A helical minibinder against a bacterial glutathione S-transferase

The target, a glutathione S-transferase from Pseudomonadota: MLQLCGFSASNYYNKVKLAMLVKDVPFEEKLVWVDQTDAEASPLGKVPYLITPQGPLSESGVIMEYLEDRFPQSPLLPIDPYAAAKVRELVTYLELHLELVVRELYAEAFFGGKVSDNLKARQKRLVERNVAAFAKLTKFSPYLAGDMFTVADCAAIVHFPVISNACKIIYGEDPLADLPVGDYLKCMGELPAVQKVKADRKANNEAMMARARAR

The starting binder, 72 residues long: RLSDDEFLAFVRRFRELFRLIQGLDTSTRKEFLYIMYNFILDANDDDGDFDEDEVDDFFDFLEREVVRERRR

The site combined a hydrophobic patch around the target's F110, F111 and I169, a basic stretch including K198 and R201, and a helical face bearing M208, M209 and A212. The binder laid its second helix across this site, flanked by its first and third. All structures and binding changes described here were predicted by computation, and none was observed experimentally. Mutations always refer to the binder.

The first variant was F18N/D46Q. F18 had rested on the target's F110, F111 and G112, while D46, in a loop, grazed G182 and K186. Predicted binding was much weaker. Of those hydrophobic contacts N18 kept only G112, and Q46 lay against G182. Replacing an aromatic ring with a small amide beside the target's phenylalanines was the likelier cause, although the mutations were not separated.

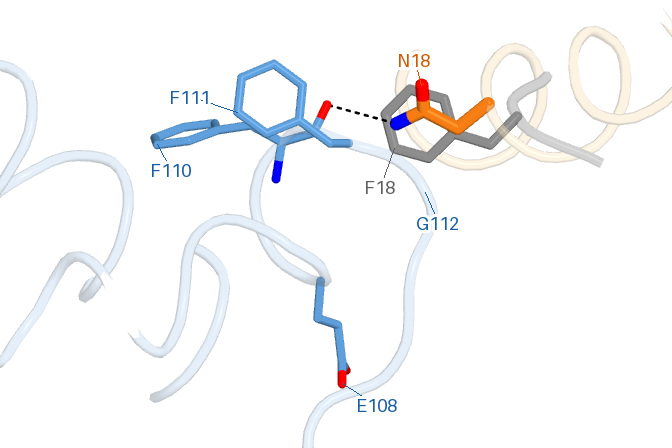
F18N beside the target's F110, F111 and G112, with the old side chain gray, the new one orange and target residues blue. Throughout, dashed lines are the polar contacts of just the one model drawn; only those that persist from model to model count as bonds in the text.

In E31A/E54P, the first glutamate had brushed the target's M208, R211 and A212, and the second had touched M209 near the like-charged E206. The calculation showed no clear preference, and the starting design was kept. A31 made only glancing contacts and P54 none that persisted. Relief of charge repulsion may have offset lost packing.

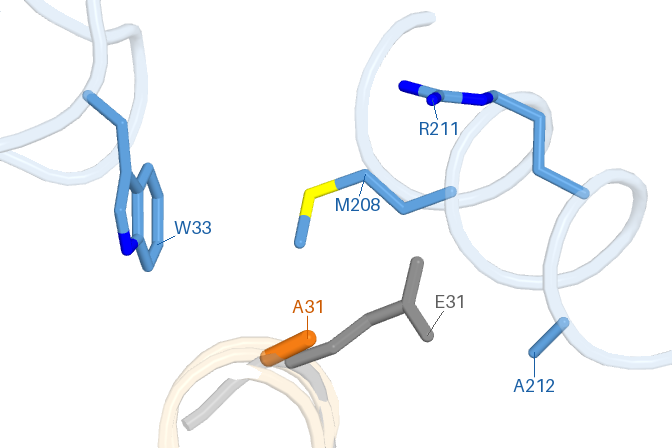
E31A with the target's W33, M208, R211 and A212.

R15H/D47N changed an arginine that paired with the target's E108 and lay on I169, and a loop aspartate loosely near K186, G189 and K198. The modelled interface improved, and both mutations were carried forward. H15 hydrogen-bonded to the backbone of the target's A109, while N47 bonded to the K186 backbone and to E190. An amide can donate hydrogen bonds where a carboxylate cannot, which plausibly suited these acceptors, but either mutation could have supplied the gain.

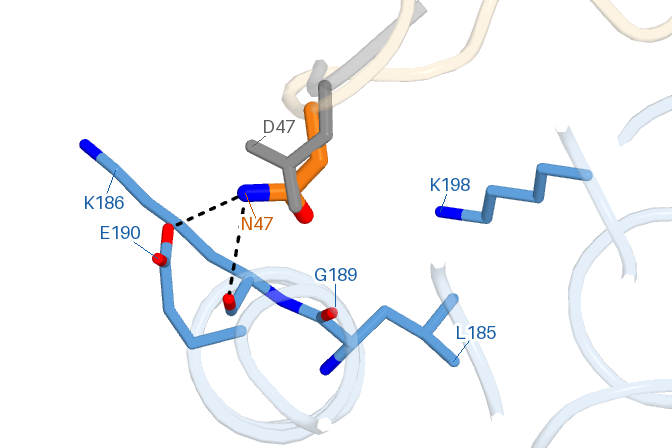
D47N with the target's K186, G189, E190 and K198.

E31L/D42P came next. In the best design so far, E31 formed a salt bridge with the target's R215, and D42 another with R201. The variant was strongly disfavored by the calculation. No reliable binding pose emerged, so its contacts could not be read. Besides the loss of both charges, a proline in the central helix probably disturbed the backbone hydrogen bonding on which that helix depended.

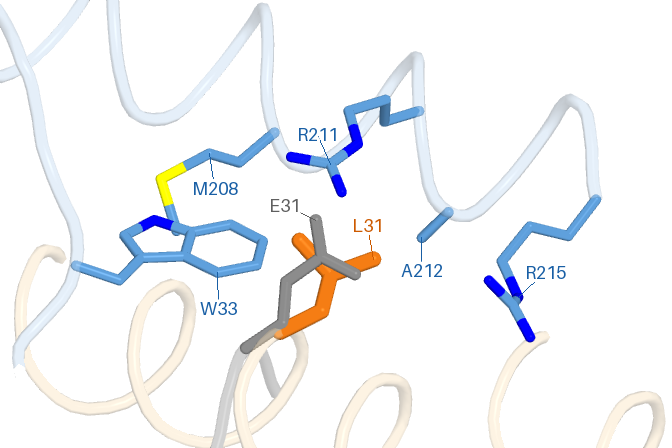
E31L with the target's M208, R211, A212 and R215.

In T28I/Y37F/D46P, T28 had hydrogen-bonded to the target's R215, Y37 had sat against A9, F110 and F111, and D46 had lacked a stable partner. Predicted binding was stronger, and this became the best design so far. I28 leaned on R215, F37 kept the tyrosine's contacts, and P46 settled against L185 and K186. Shedding a hydroxyl in nonpolar surroundings may have helped, as may a proline that stiffened the loop and added packing.

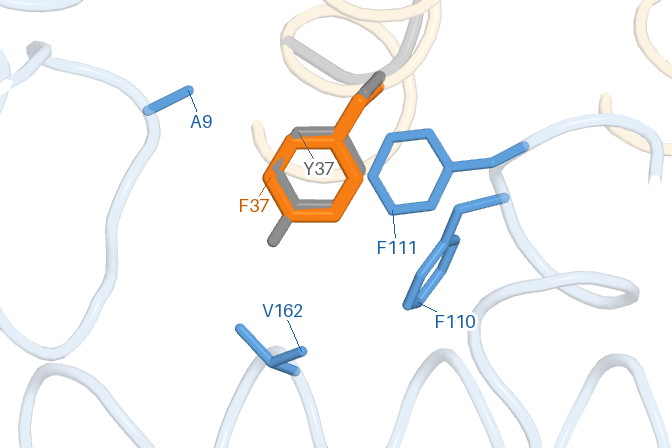
Y37F with the target's A9, F110, F111 and V162.

F32Y/L33S/R68K altered a residue resting on the target's F111, L33, and two that only skimmed the target, F32 at A212 and R68 at R215. The modelled interaction got stronger, and all three mutations were retained. S33 still touched F111, Y32 remained peripheral, and K68 made no lasting contact. The binder's N38 regained a backbone hydrogen bond with R201, but some packing was lost elsewhere, and the contacts did not clearly explain the gain.

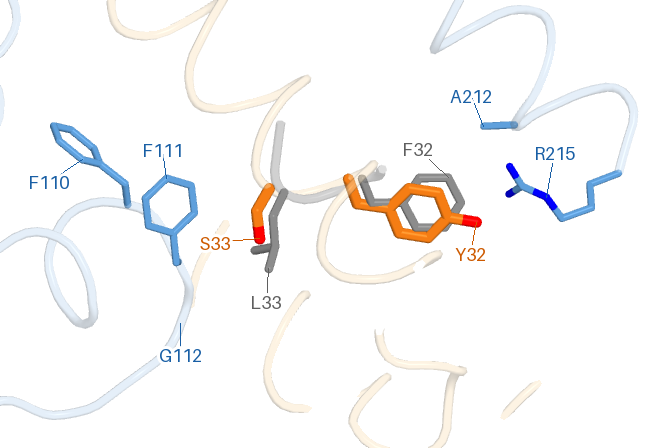
L33S and F32Y with the target's F110, F111, G112, A212 and R215.

Y34F/L62V/E65A involved a tyrosine nestled among the target's F7, A9, W33 and F111, and two third-helix residues with no steady role at the interface. This combination was disfavored by the calculation. F34 kept the same neighbors, and V62 and A65 stayed clear of the target. The cost may have come from the missing hydroxyl or from changes within the binder's own fold.

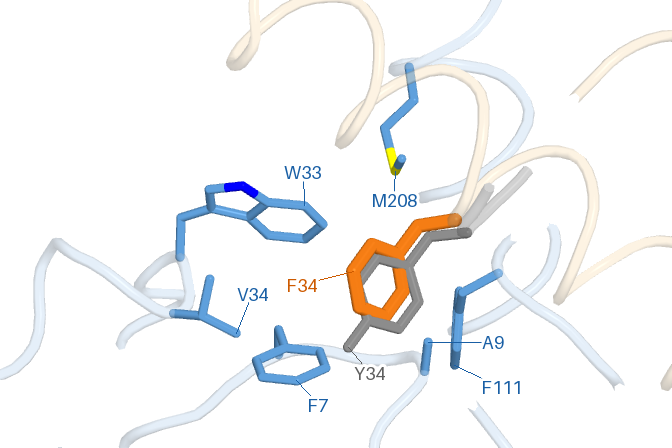
Y34F with the target's F7, A9, W33 and F111.

Y34F/D42E joined the same ring change to a lengthening of the aspartate paired with the target's R201. Predicted binding was essentially unchanged, and the variant was not adopted. E42 paired with K202 instead, and the binder's N38 lost its hydrogen bonds to R201. New salt bridges, from the binder's E31 to R211 and E54 to K202, may have compensated.

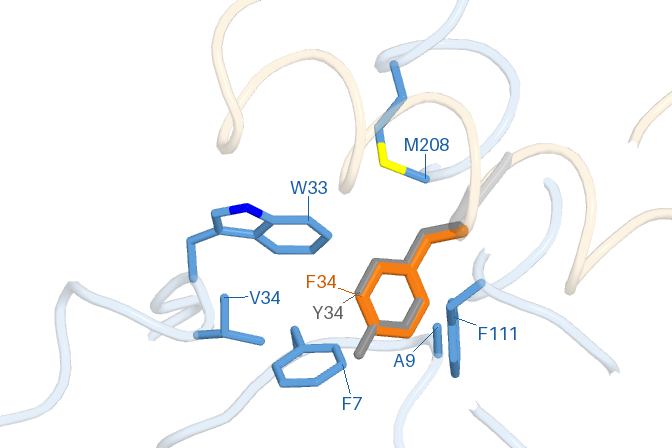
Y34F among the target's F7, A9, W33, V34 and F111.

N38T/L41T addressed the middle of the second helix, where N38 hydrogen-bonded to the target's R201 and N205, and L41 lay on P161 and R201. The modelled interface deteriorated. T38 merely touched N205, while T41 contacted F110 and bonded to R201. That bond apparently could not replace the asparagine's network and the leucine's bulk, and β-branched threonines also tend to suit helices poorly.

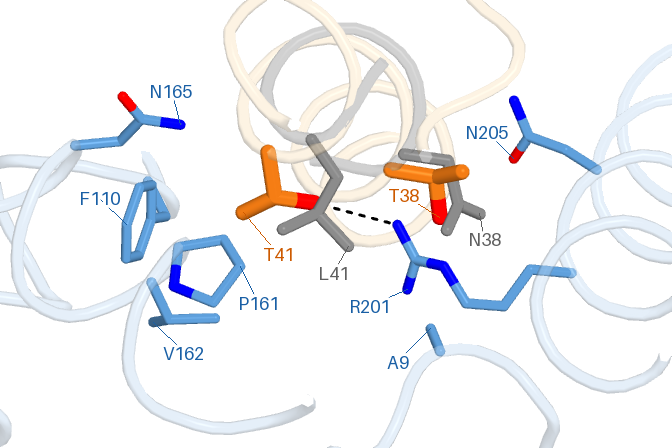
N38T and L41T with the target's F110, P161, R201 and N205.

In V11F/F39T/D57M, V11 had contacted the target's I169, F39 had covered M209, and D57 had only just reached R213. The variant was predicted to diminish binding sharply. F11 stayed on I169, but T39 left M209, M57 found no partner, and the binder's H15 and I40 lost their contacts with A109 and I169, respectively. Crowding by the new ring and the uncovering of M209 were both plausible causes.

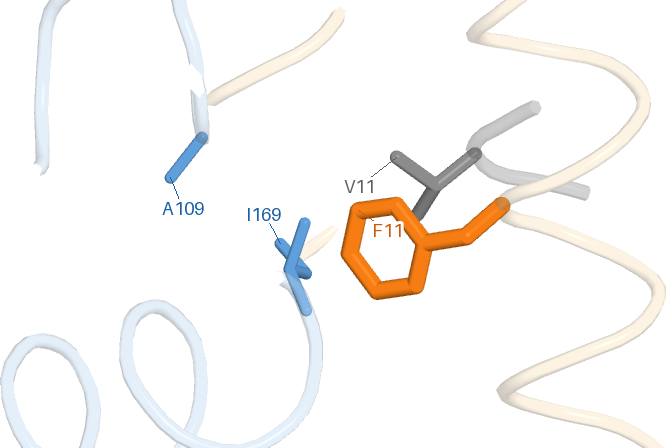
V11F with the target's A109 and I169.

Y34F/P46E/N47D combined the ring change with two in the loop, where P46 lay on the target's L185 and K186, and N47 bonded to the K186 backbone and E190. The modelled interaction got much weaker. F34 held its place, E46 had no stable contact, and D47 swapped the hydrogen bonds for a salt bridge with K198. Since Y34F had been tolerated alongside D42E, the loop was the likelier source, in keeping with the earlier gains on removing its acids.

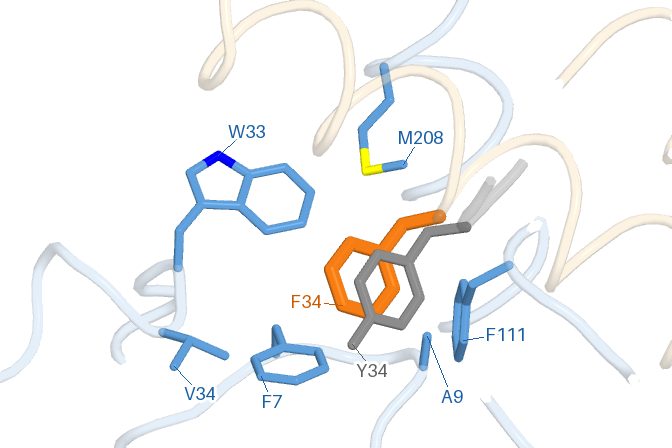
Y34F with the target's F7, A9, W33 and F111.

F7L/Y34F/I40K changed, along with the tyrosine, the binder's F7, which lay on the target's K168 and I169, and I40, which sat among F110, N165 and I169. Predicted binding was weaker. L7 and F34 kept their partners. K40 stayed on F110 and I169 and bonded to the A109 backbone, which the binder's H15 released. Placing a charge in this largely nonpolar spot may have been costly.

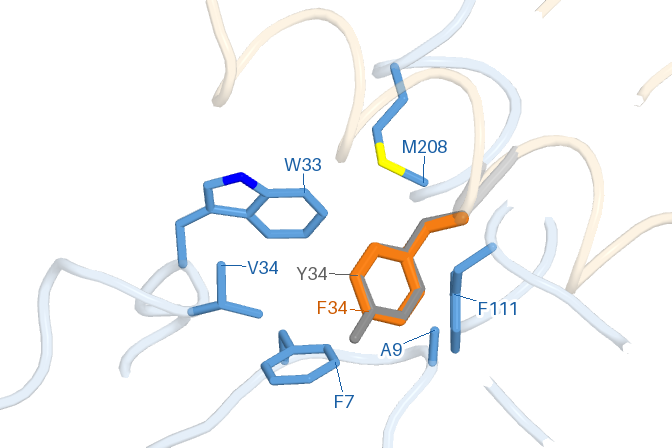
Y34F beside the target's F7, A9, W33, V34 and F111.

In I28D/L41T/D42W, I28 had leaned on the target's R215, L41 on P161 and R201, and D42 had paired with R201. The calculation disfavored the variant. D28 gained a salt bridge with R215, T41 bonded to R201 but left P161, and W42 spread over R201, K202 and N205. The new contacts seemingly did not repay the lost charge pair and leucine packing. Both variants containing T41 lost ground, though neither isolated it.

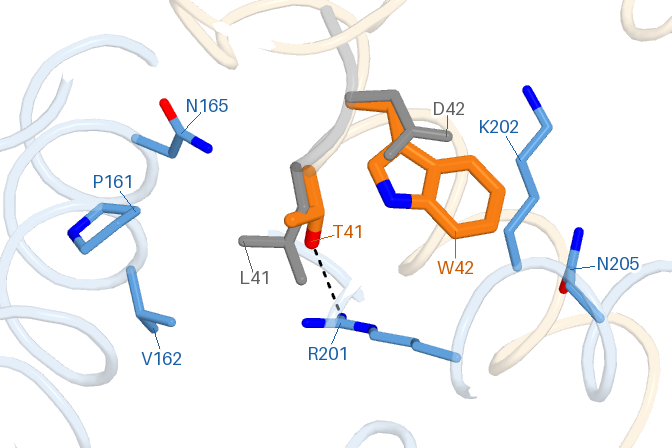
L41T and D42W with the target's P161, R201, K202 and N205.

Y34F/I40L paired the ring change with an isomer of the isoleucine that touched the target's F110, N165 and I169. The modelled interface deteriorated. F34 packed as the tyrosine had, while L40 kept F110 and made a backbone hydrogen bond with N165 but no longer reached I169. With the lysine result, this suggested that shape mattered here as well as hydrophobicity, although both variants also carried Y34F.

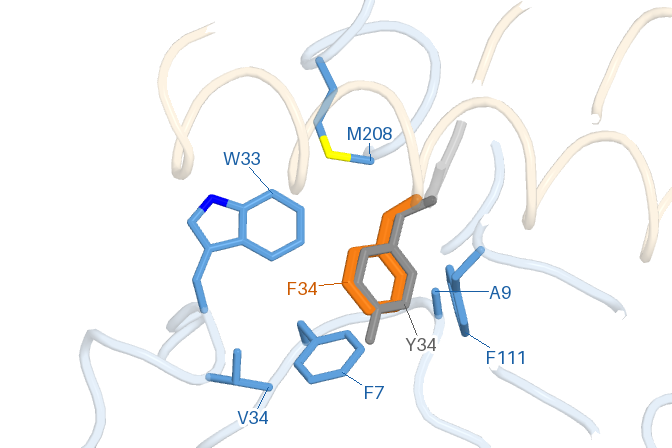
Y34F with the target's F7, A9, W33 and F111.

K30L/Y34F altered a lysine lying on the target's V34, together with the neighboring tyrosine at F7, A9, W33 and F111. Predicted binding hardly moved, and the best design so far stood. Both new side chains kept the old contacts. The lysine had presumably been using its aliphatic portion, which leucine could mimic.

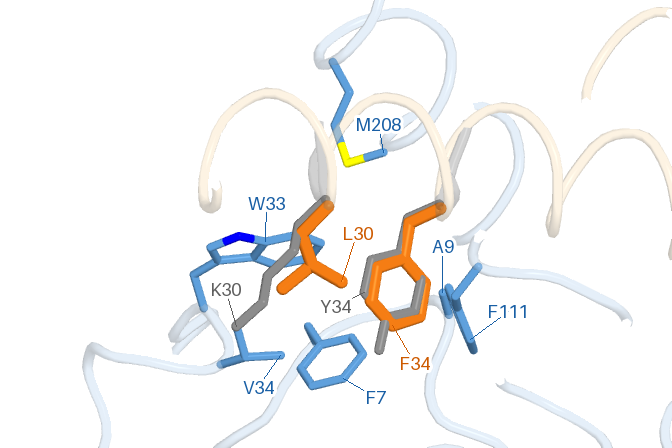
K30L and Y34F with the target's F7, A9, W33, V34 and F111.

Y34F/D51T coupled the ring change to a mutation of a loop aspartate with no lasting target contact. The modelled interaction got weaker. F34 had the usual neighbors and T51 none on the target, while the binder's K30 slipped off V34. The contacts offered no clear explanation, though D51 may have helped to shape the loop.

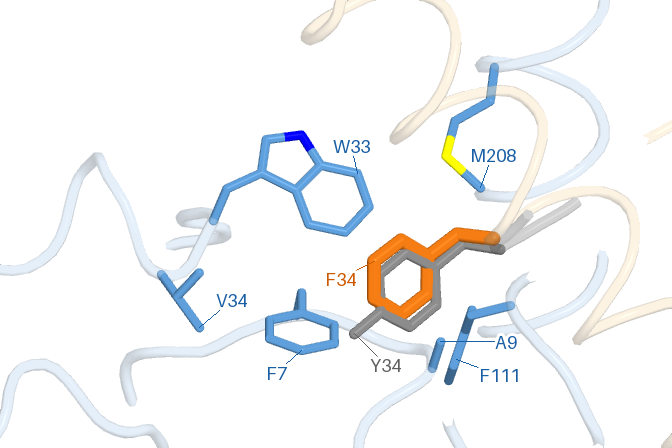
Y34F among the target's F7, A9, W33, V34 and F111.

The best design overall carried R15H/T28I/F32Y/L33S/Y37F/D46P/D47N/R68K. Its predicted binding was much stronger than that of the starting design, and its interface was modelled with confidence.

Its sequence: RLSDDEFLAFVRRFHELFRLIQGLDTSIRKEYSYIMFNFILDANDPNGDFDEDEVDDFFDFLEREVVKERRR

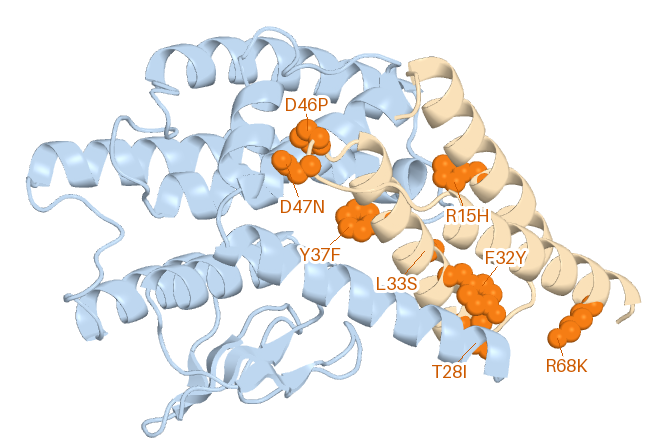
The final complex, with the target pale blue, the binder pale orange and the side chains that differ from the start as orange spheres.

The predictions favored a binder whose second helix carried most of the interface, with aromatic rings at 34 and 37 against the target's A9, W33, F110 and F111, isoleucine at 40 reaching I169, leucine at 41 on P161, and I35 and F39 covering M209. Tyrosine remained the choice at 34, as no variant with phenylalanine there came out ahead. On the first helix, they favored a compact valine at 11, a histidine at 15 bonding to the target's A109 backbone, and a ring at 18.

Among polar contacts, the predictions favored N38 facing the target's R201 and N205, an acid at 42 for R201 or K202, and a neutral P46 and N47 against L185, K186 and E190. Disfavored variants included those that put acids at 46 and 47, proline at 42 or a charge at 40, or exchanged the binder's F18, F39 or L41 for small polar residues. Because mutations always came in groups, these preferences remain inferences about the individual positions.